# Substitutions in a minibinder against competence protein ComFB

The target was competence protein ComFB from Bacillales.

Target sequence: MTEPILVNVTEEIVHGLVRFLLFGPEYQTFCHCEKCEMEIAAYTLNRLPSNYVSTAEAREEVYNKLNNPIYISLLNKEIIRAIYAVGKSQNHS

Starting binder sequence: NSPAERRRQAALEVRAMFALLLKLRQELRRAGKSPRRRARVFREAKRAGRRMLRRAKTPVGKFWANFFLEAARHLERKRRRKGLVAN

Folding the sequences together gives this model.
């Protein structure tokens, strides 16, 4: 018997994606602190549909569904928008 | 395969993908602005990403392997002038 879970697959993907893009050569001048990463993730998540699931099987089905060029293009567009939006509003070090 | 085993396998596949990402970043830094060295780095990254996609056993791993491949292709096509200005 497994305990129920509640996971937002979009949130999982966005957190991984934020690290992926910020580690790339394009955004080396942007802040890489945890606070900025969380703000970029929050901005992105508020502009994407959520994908809540309550089982491991459903989680895998969402990953299969989202593994397509249209969704991946949307992710890239929205997270790049978020990186610039947070970069404009952040004044810390 | 139990749910716990599949989650563990997925975590291993994600860690392997991030290792590839870090290696790609390091190799691009070492290649600098040399077009020949950069071309080699991208060829090797795409080969590694395709191998990871073929070997991935979980939907999570397949998602990130495919994303890595798309990112590598995108970076390969990116204009050098934009990179110089952004630096």
């Amino acid at each position: 018997m497994t305990e129920p879970i509640l996971v937002n697959v979009t949130e999982e993907i966005v957190h991984g994606l934020v690290r992926f893009l910020l580690f790339g050569p394009e955004y080396q001048t942007f802040c890489h602190c945890e606070k900025c990463e969380m703000e970029i993730a929050a901005y992105t998540l508020n502009r994407l549909p959520s994908n809540y699931v309550s089982t491991a099987e459903a989680r895998e089905e969402v990953y299969n569904k989202l593994n397509n060029p249209i969704y991946i293009s949307l992710l890239n567009k929205e997270i790049i928008r978020a990186i610039y939006a947070v970069g404009k509003s952040q004044n810390h070090s | 395969n139990s749910p716990a085993e599949r989650r563990r396998q997925a975590a291993l596949e994600v860690r392997a993908m991030f290792a590839l990402l870090l290696k790609l970043r390091q190799e691009l830094r070492r290649a600098g602005k040399s077009p020949r060295r950069r071309a080699r780095v991208f060829r090797e990254a795409k080969r590694a990403g395709r191998r990871m996609l073929r070997r991935a056993k979980t939907p999570v791993g397949k998602f990130w392997a495919n994303f890595f491949l798309e990112a590598a292709r995108h970076l390969e096509r990116k204009r050098r002038r934009k990179g110089l200005v952004a630096n």

All structures and binding outcomes here came from computation rather than experiment.

## F to W at position 18

In the starting design, which served as the first lead, F18 on helix 1 lay against target G16. The mutant's predicted binding was judged worse. The tryptophan also reached target R19, F20 and F23, but binder R25 lost its hydrogen bond to the F23 backbone, which may have outweighed the added packing.

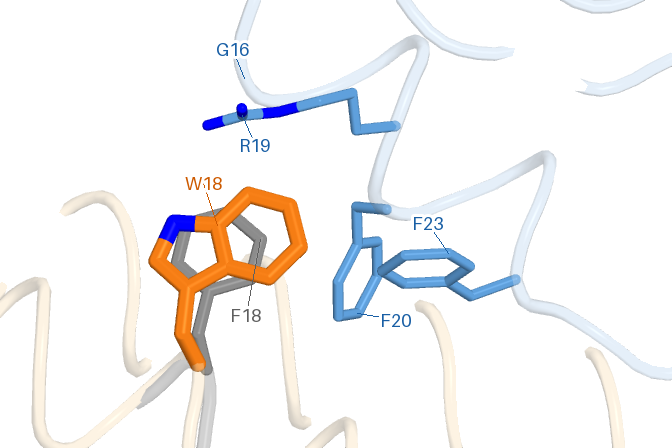
F to W at position 18, with the old side chain gray, the new one orange, and target G16, R19, F20 and F23 blue. In every panel, a dashed line is a polar contact in that particular model; some don't hold up in repeat predictions, and the text doesn't count them.

## R to K at position 25 and A to V at position 72

Binder R25 on helix 1 touched target F23 and hydrogen-bonded to its backbone, while A72 on helix 3 had no stable contact. Together, the substitutions conserved predicted affinity and were not adopted. Lysine kept the hydrogen bond and leaned on target Q28, suggesting that either basic residue could serve as donor. The valine remained unengaged.

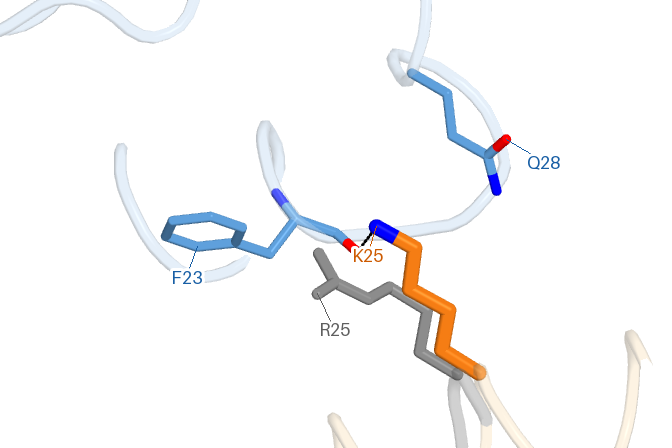
R to K at position 25, with target F23 and Q28.

## N to E at position 66

Binder N66 on helix 3 hydrogen-bonded to target N67. The mutant complex was expected to form less readily than that of the current lead. Glutamate still touched N67 but lost the bond, possibly because a carboxylate, unlike an amide, cannot act as a donor.

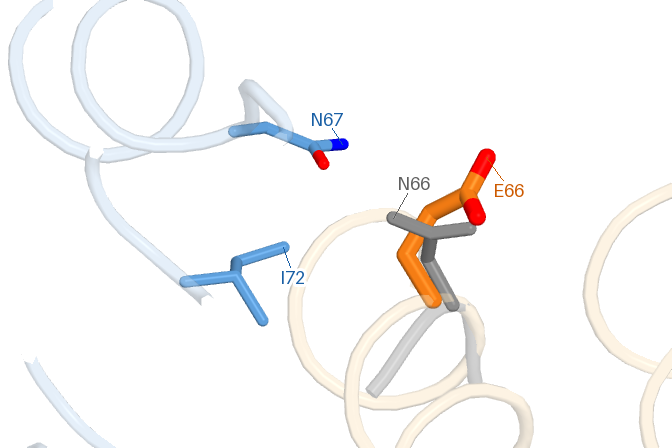
N to E at position 66, with target N67 and I72.

## P to D at position 3 and R to Y at position 6

On helix 1, P3 grazed target A56 and R6 formed a salt bridge with target E60. Modelled binding was worse than that of the current lead. The binder shifted, with the tyrosine resting on target R59 and the aspartate just reaching it. The lost salt bridge was a plausible cause, although neither substitution was tested alone.

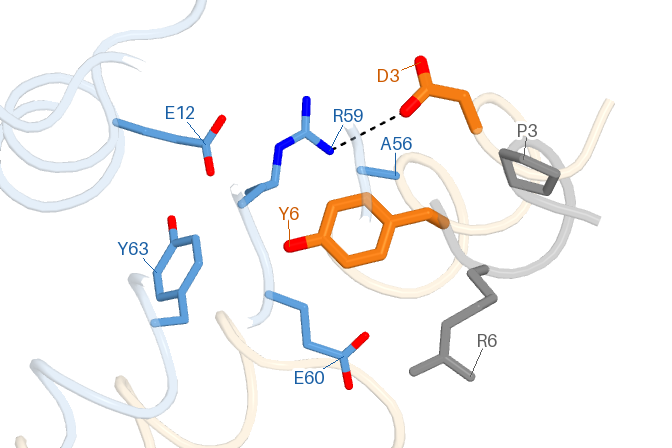
R to Y at position 6 and P to D at position 3, with target A56, R59 and E60.

## F to Q at position 63 and K to R at position 78

On helix 3, F63 sat among target I13, Y63, L66 and N67, and K78 formed a salt bridge with target E26. The mutant was predicted to be a far weaker binder than the current lead and could not be placed reliably. Since arginine preserved the charge, the polar glutamine in a largely hydrophobic site seemed the likelier cause.

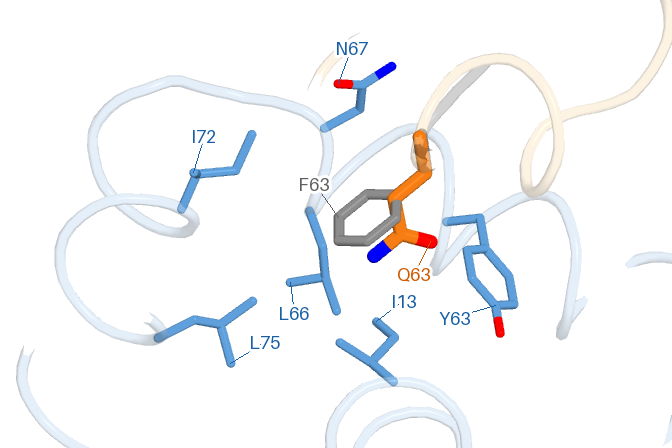
F to Q at position 63, overlaid on the earlier pose, with target I13, Y63, L66 and N67.

## F to I at position 68

Binder F68 on helix 3 rested against target F20. In the model, the substitution made the binder far less sticky toward the target. Isoleucine found no lasting contact, the binder moved, and its R25 lost the hydrogen bond to target F23. The shorter, branched side chain probably could not reach F20.

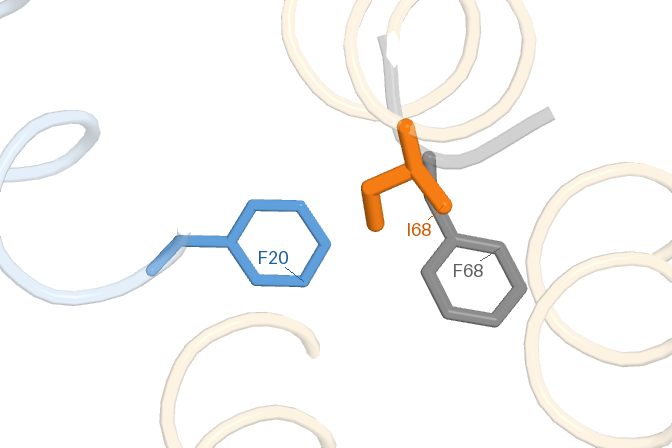
F to I at position 68, with target F20.

## L to F at position 21 and V to L at position 60

Binder L21 on helix 1 touched target F20, and V60 on helix 3 touched target Y63. Against the current lead, predicted binding was judged worse. Both larger residues kept their partners and the leucine added target R59, but binder F68 lost target F20. Crowding around that ring was one possible explanation.

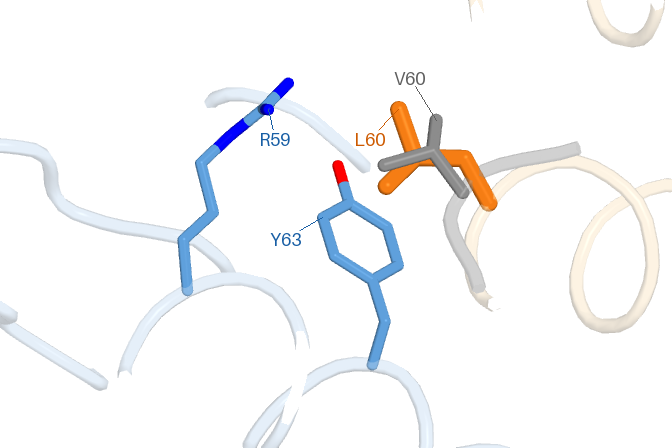
V to L at position 60, with target R59 and Y63.

## H to D at position 74 and K to G at position 78

Binder H74 on helix 3 only brushed target E26, the salt-bridge partner of binder K78. The pair left computed affinity about the same and was not kept. Neither new residue engaged the target, the binder shifted, and its F68 left target F20. The contacts did not explain why these losses were tolerated.

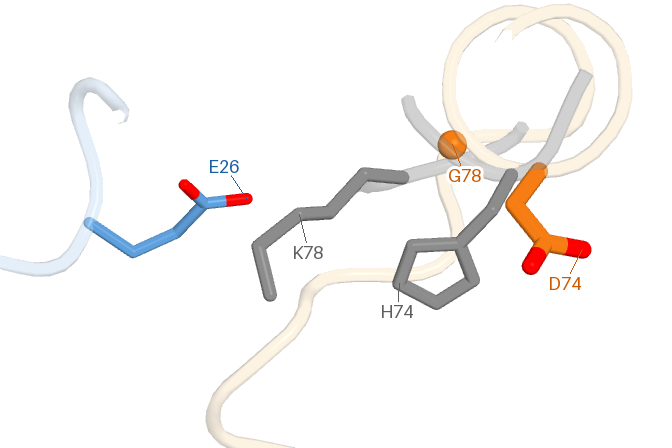
K to G at position 78 and H to D at position 74, with target E26.

## F to I at position 18 and P to R at position 59

Binder F18 contacted target G16, and P59 on helix 3 contacted target E60 and N64. The complex was predicted to form far less readily. Arginine hydrogen-bonded to both of proline's partners, but isoleucine made no lasting contact. The binder shifted, losing its hydrogen bond to target F23, its W64 contact with target I13 and its F67 contact with target F20. These losses probably outweighed the new bonds.

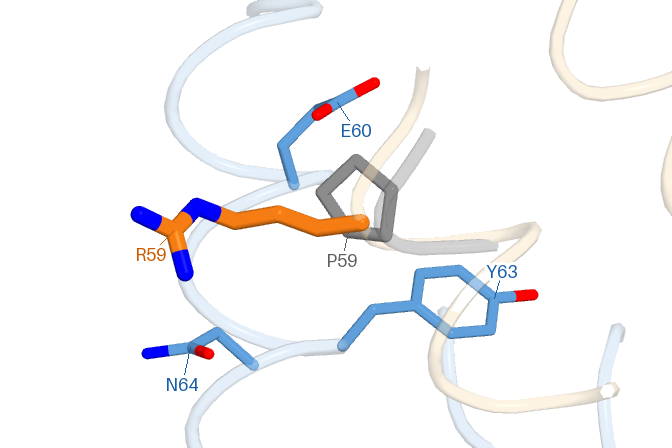
P to R at position 59, with target E60, Y63 and N64.

## P to A at position 59 and F to Y at position 63

Binder P59 lay against target E60 and N64, and F63 occupied the patch around target I13 and L66. Predicted binding was far worse than that of the current lead. Alanine lost N64 but made a backbone hydrogen bond to E60, while tyrosine kept the old contacts and added target I72. Burying a hydroxyl or losing proline's rigidity could have been responsible.

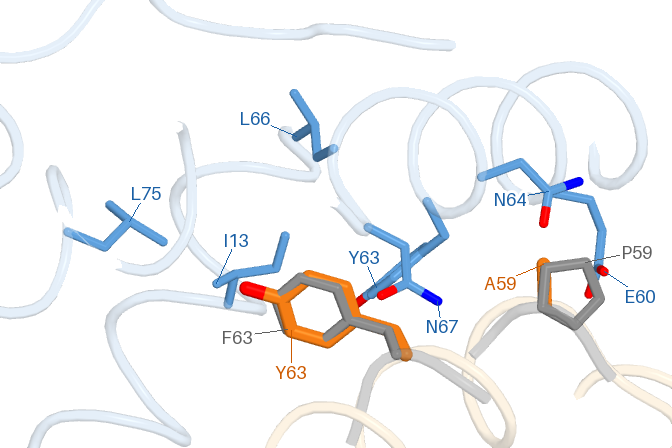
F to Y at position 63 and P to A at position 59, with target I13, E60, Y63, N64, L66 and N67.

## F to N at position 18

The ring of binder F18 covered target G16. The mutant was computed to be a weaker binder than the current lead. Asparagine held no stable contact, and binder W64 lost target I13. A small polar residue was probably a poor cover for the surface that glycine leaves open.

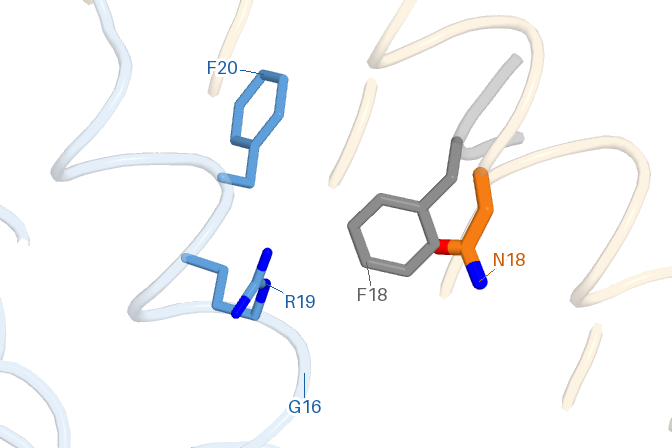
F to N at position 18, with target G16, R19 and F20.

## K to V at position 78

Binder K78 paired with target E26. The substitution made the modelled binder less sticky toward the target. Valine did not engage E26, and binder F67 and F68 both came away from target F20, so lost packing may have compounded the loss of the salt bridge.

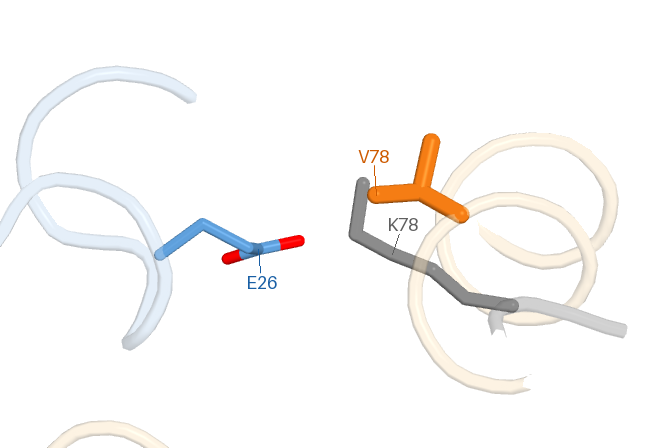
K to V at position 78, with target E26.

## K to L at position 78

A longer hydrophobic residue next replaced the same partner of target E26. Predicted binding was judged worse than that of the current lead. Leucine also missed E26, the binder shifted, and its F68 lost target F20. Hydrophobic residues seemed unsuited here, although the earlier glycine-containing mutant suggested that the salt bridge was not indispensable.

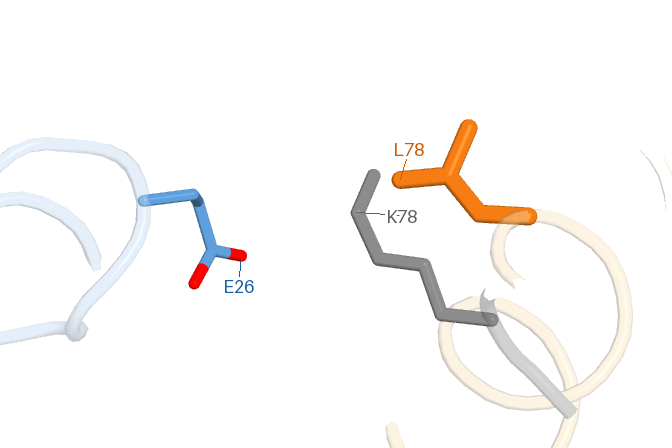
K to L at position 78, with target E26.

## R to E at position 25

Binder R25 donated a hydrogen bond to the backbone of target F23. The charge reversal severely compromised predicted affinity. Glutamate still touched F23 but made no such bond, and binder W64 lost target I13. The position probably needed a donor, which arginine and lysine both supplied.

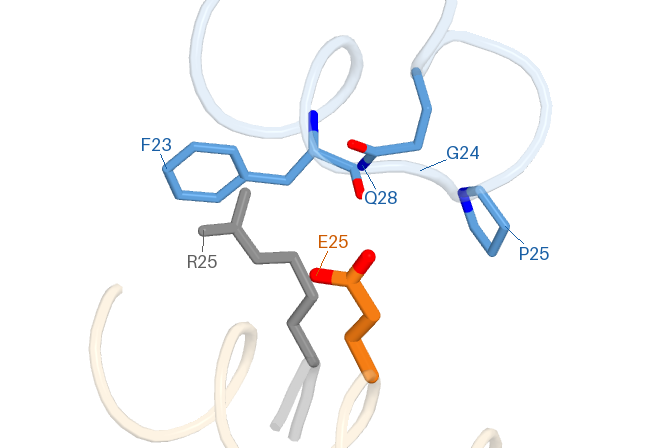
R to E at position 25, with target F23, G24, P25 and Q28.

## F to N at position 63

Binder F63 nestled against target I13, Y63, L66 and N67. The mutant complex was expected to form far less readily, and no reliable arrangement emerged. As with glutamine, the cost of burying a polar amide was a likely reason.

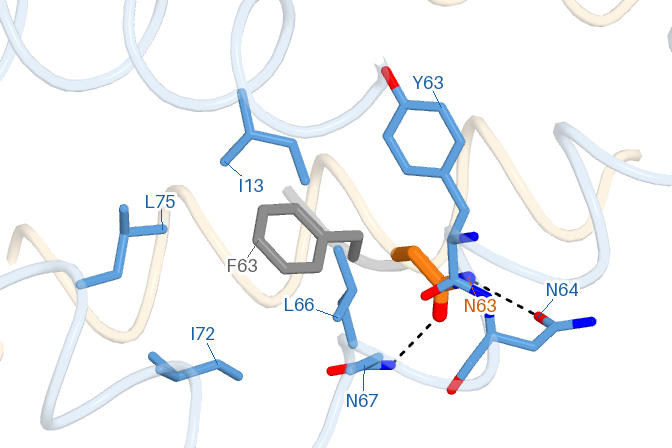
F to N at position 63, with target I13, Y63, L66 and N67.

## F to V at position 63

The current lead was still the starting design, with F63 in the same patch. Predicted binding after this substitution was better, and the mutant became the current lead. Valine touched only target Y63 and N67, and binder R25 no longer packed against target F23. However, binder F67 gained target L21 and L75, and binder E70 gained target S73. A smaller residue that stayed nonpolar may have let helix 3 settle closer.

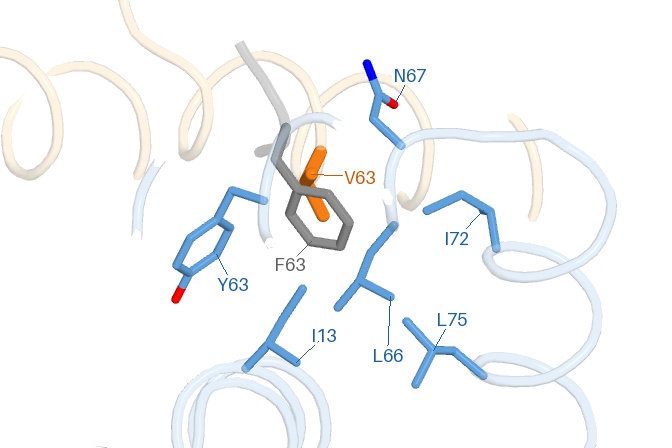
F to V at position 63, with target I13, Y63, L66, N67 and L75.

## F to W at position 18 and R to K at position 25

In the current lead, F18 now touched target R19 and F20. Binder R25 lay against target G24, P25 and Q28, hydrogen-bonding to Q28 and the F23 backbone. The mutant was predicted to be a stronger binder, and both substitutions were kept.

Tryptophan added target F23, and lysine retained all of arginine's contacts except the Q28 hydrogen bond. Binder F67 also reached target I79. Tryptophan alone had earlier displaced the F23 backbone bond, which survived here. The lysine, the valine at position 63, or both may have helped accommodate the larger ring.

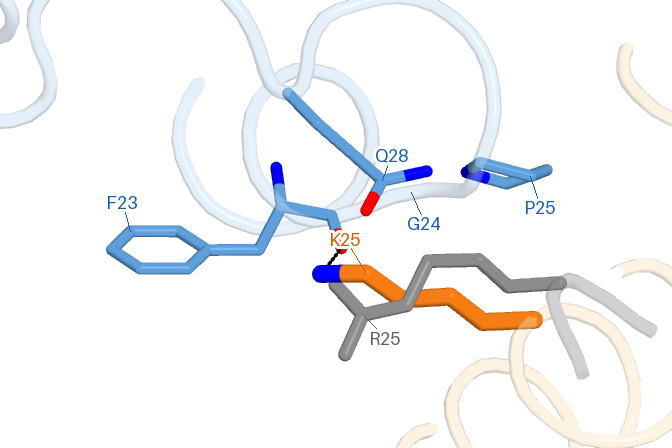
R to K at position 25, with target F23, G24, P25 and Q28.

## The design with W18, K25 and V63

The best design combined F to V at position 63, F to W at position 18 and R to K at position 25. Its predicted binding was far better than that of the starting design, and its interface was modelled with confidence.

Final binder sequence: NSPAERRRQAALEVRAMWALLLKLKQELRRAGKSPRRRARVFREAKRAGRRMLRRAKTPVGKVWANFFLEAARHLERKRRRKGLVAN

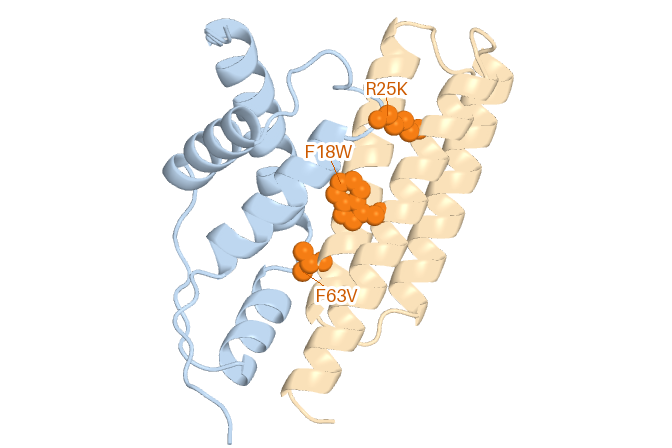
The final complex, with the target pale blue, the binder pale orange and the substituted side chains as orange spheres.

The predictions favored a hydrophobic core around target F20, formed by binder M17, W18, L21, W64, F67 and F68, with F67 extending toward target L75 and I79. They preferred a small nonpolar residue at binder position 63 and aromatic rings at positions 18 and 68, although tryptophan at 18 was favored only alongside K25 and V63. Around this core, they favored a basic donor at position 25 for the target F23 backbone and an amide at 66 for target N67. Binder R6 and K78 retained salt bridges to target E60 and E26, respectively.

The predictions argued most strongly against a polar residue at binder position 63, an acidic one at 25 and isoleucine at 68. They also disfavored asparagine at 18, glutamate at 66, and valine or leucine at 78. Extra contacts from one side chain were a poor guide when the rest of the interface lost its own.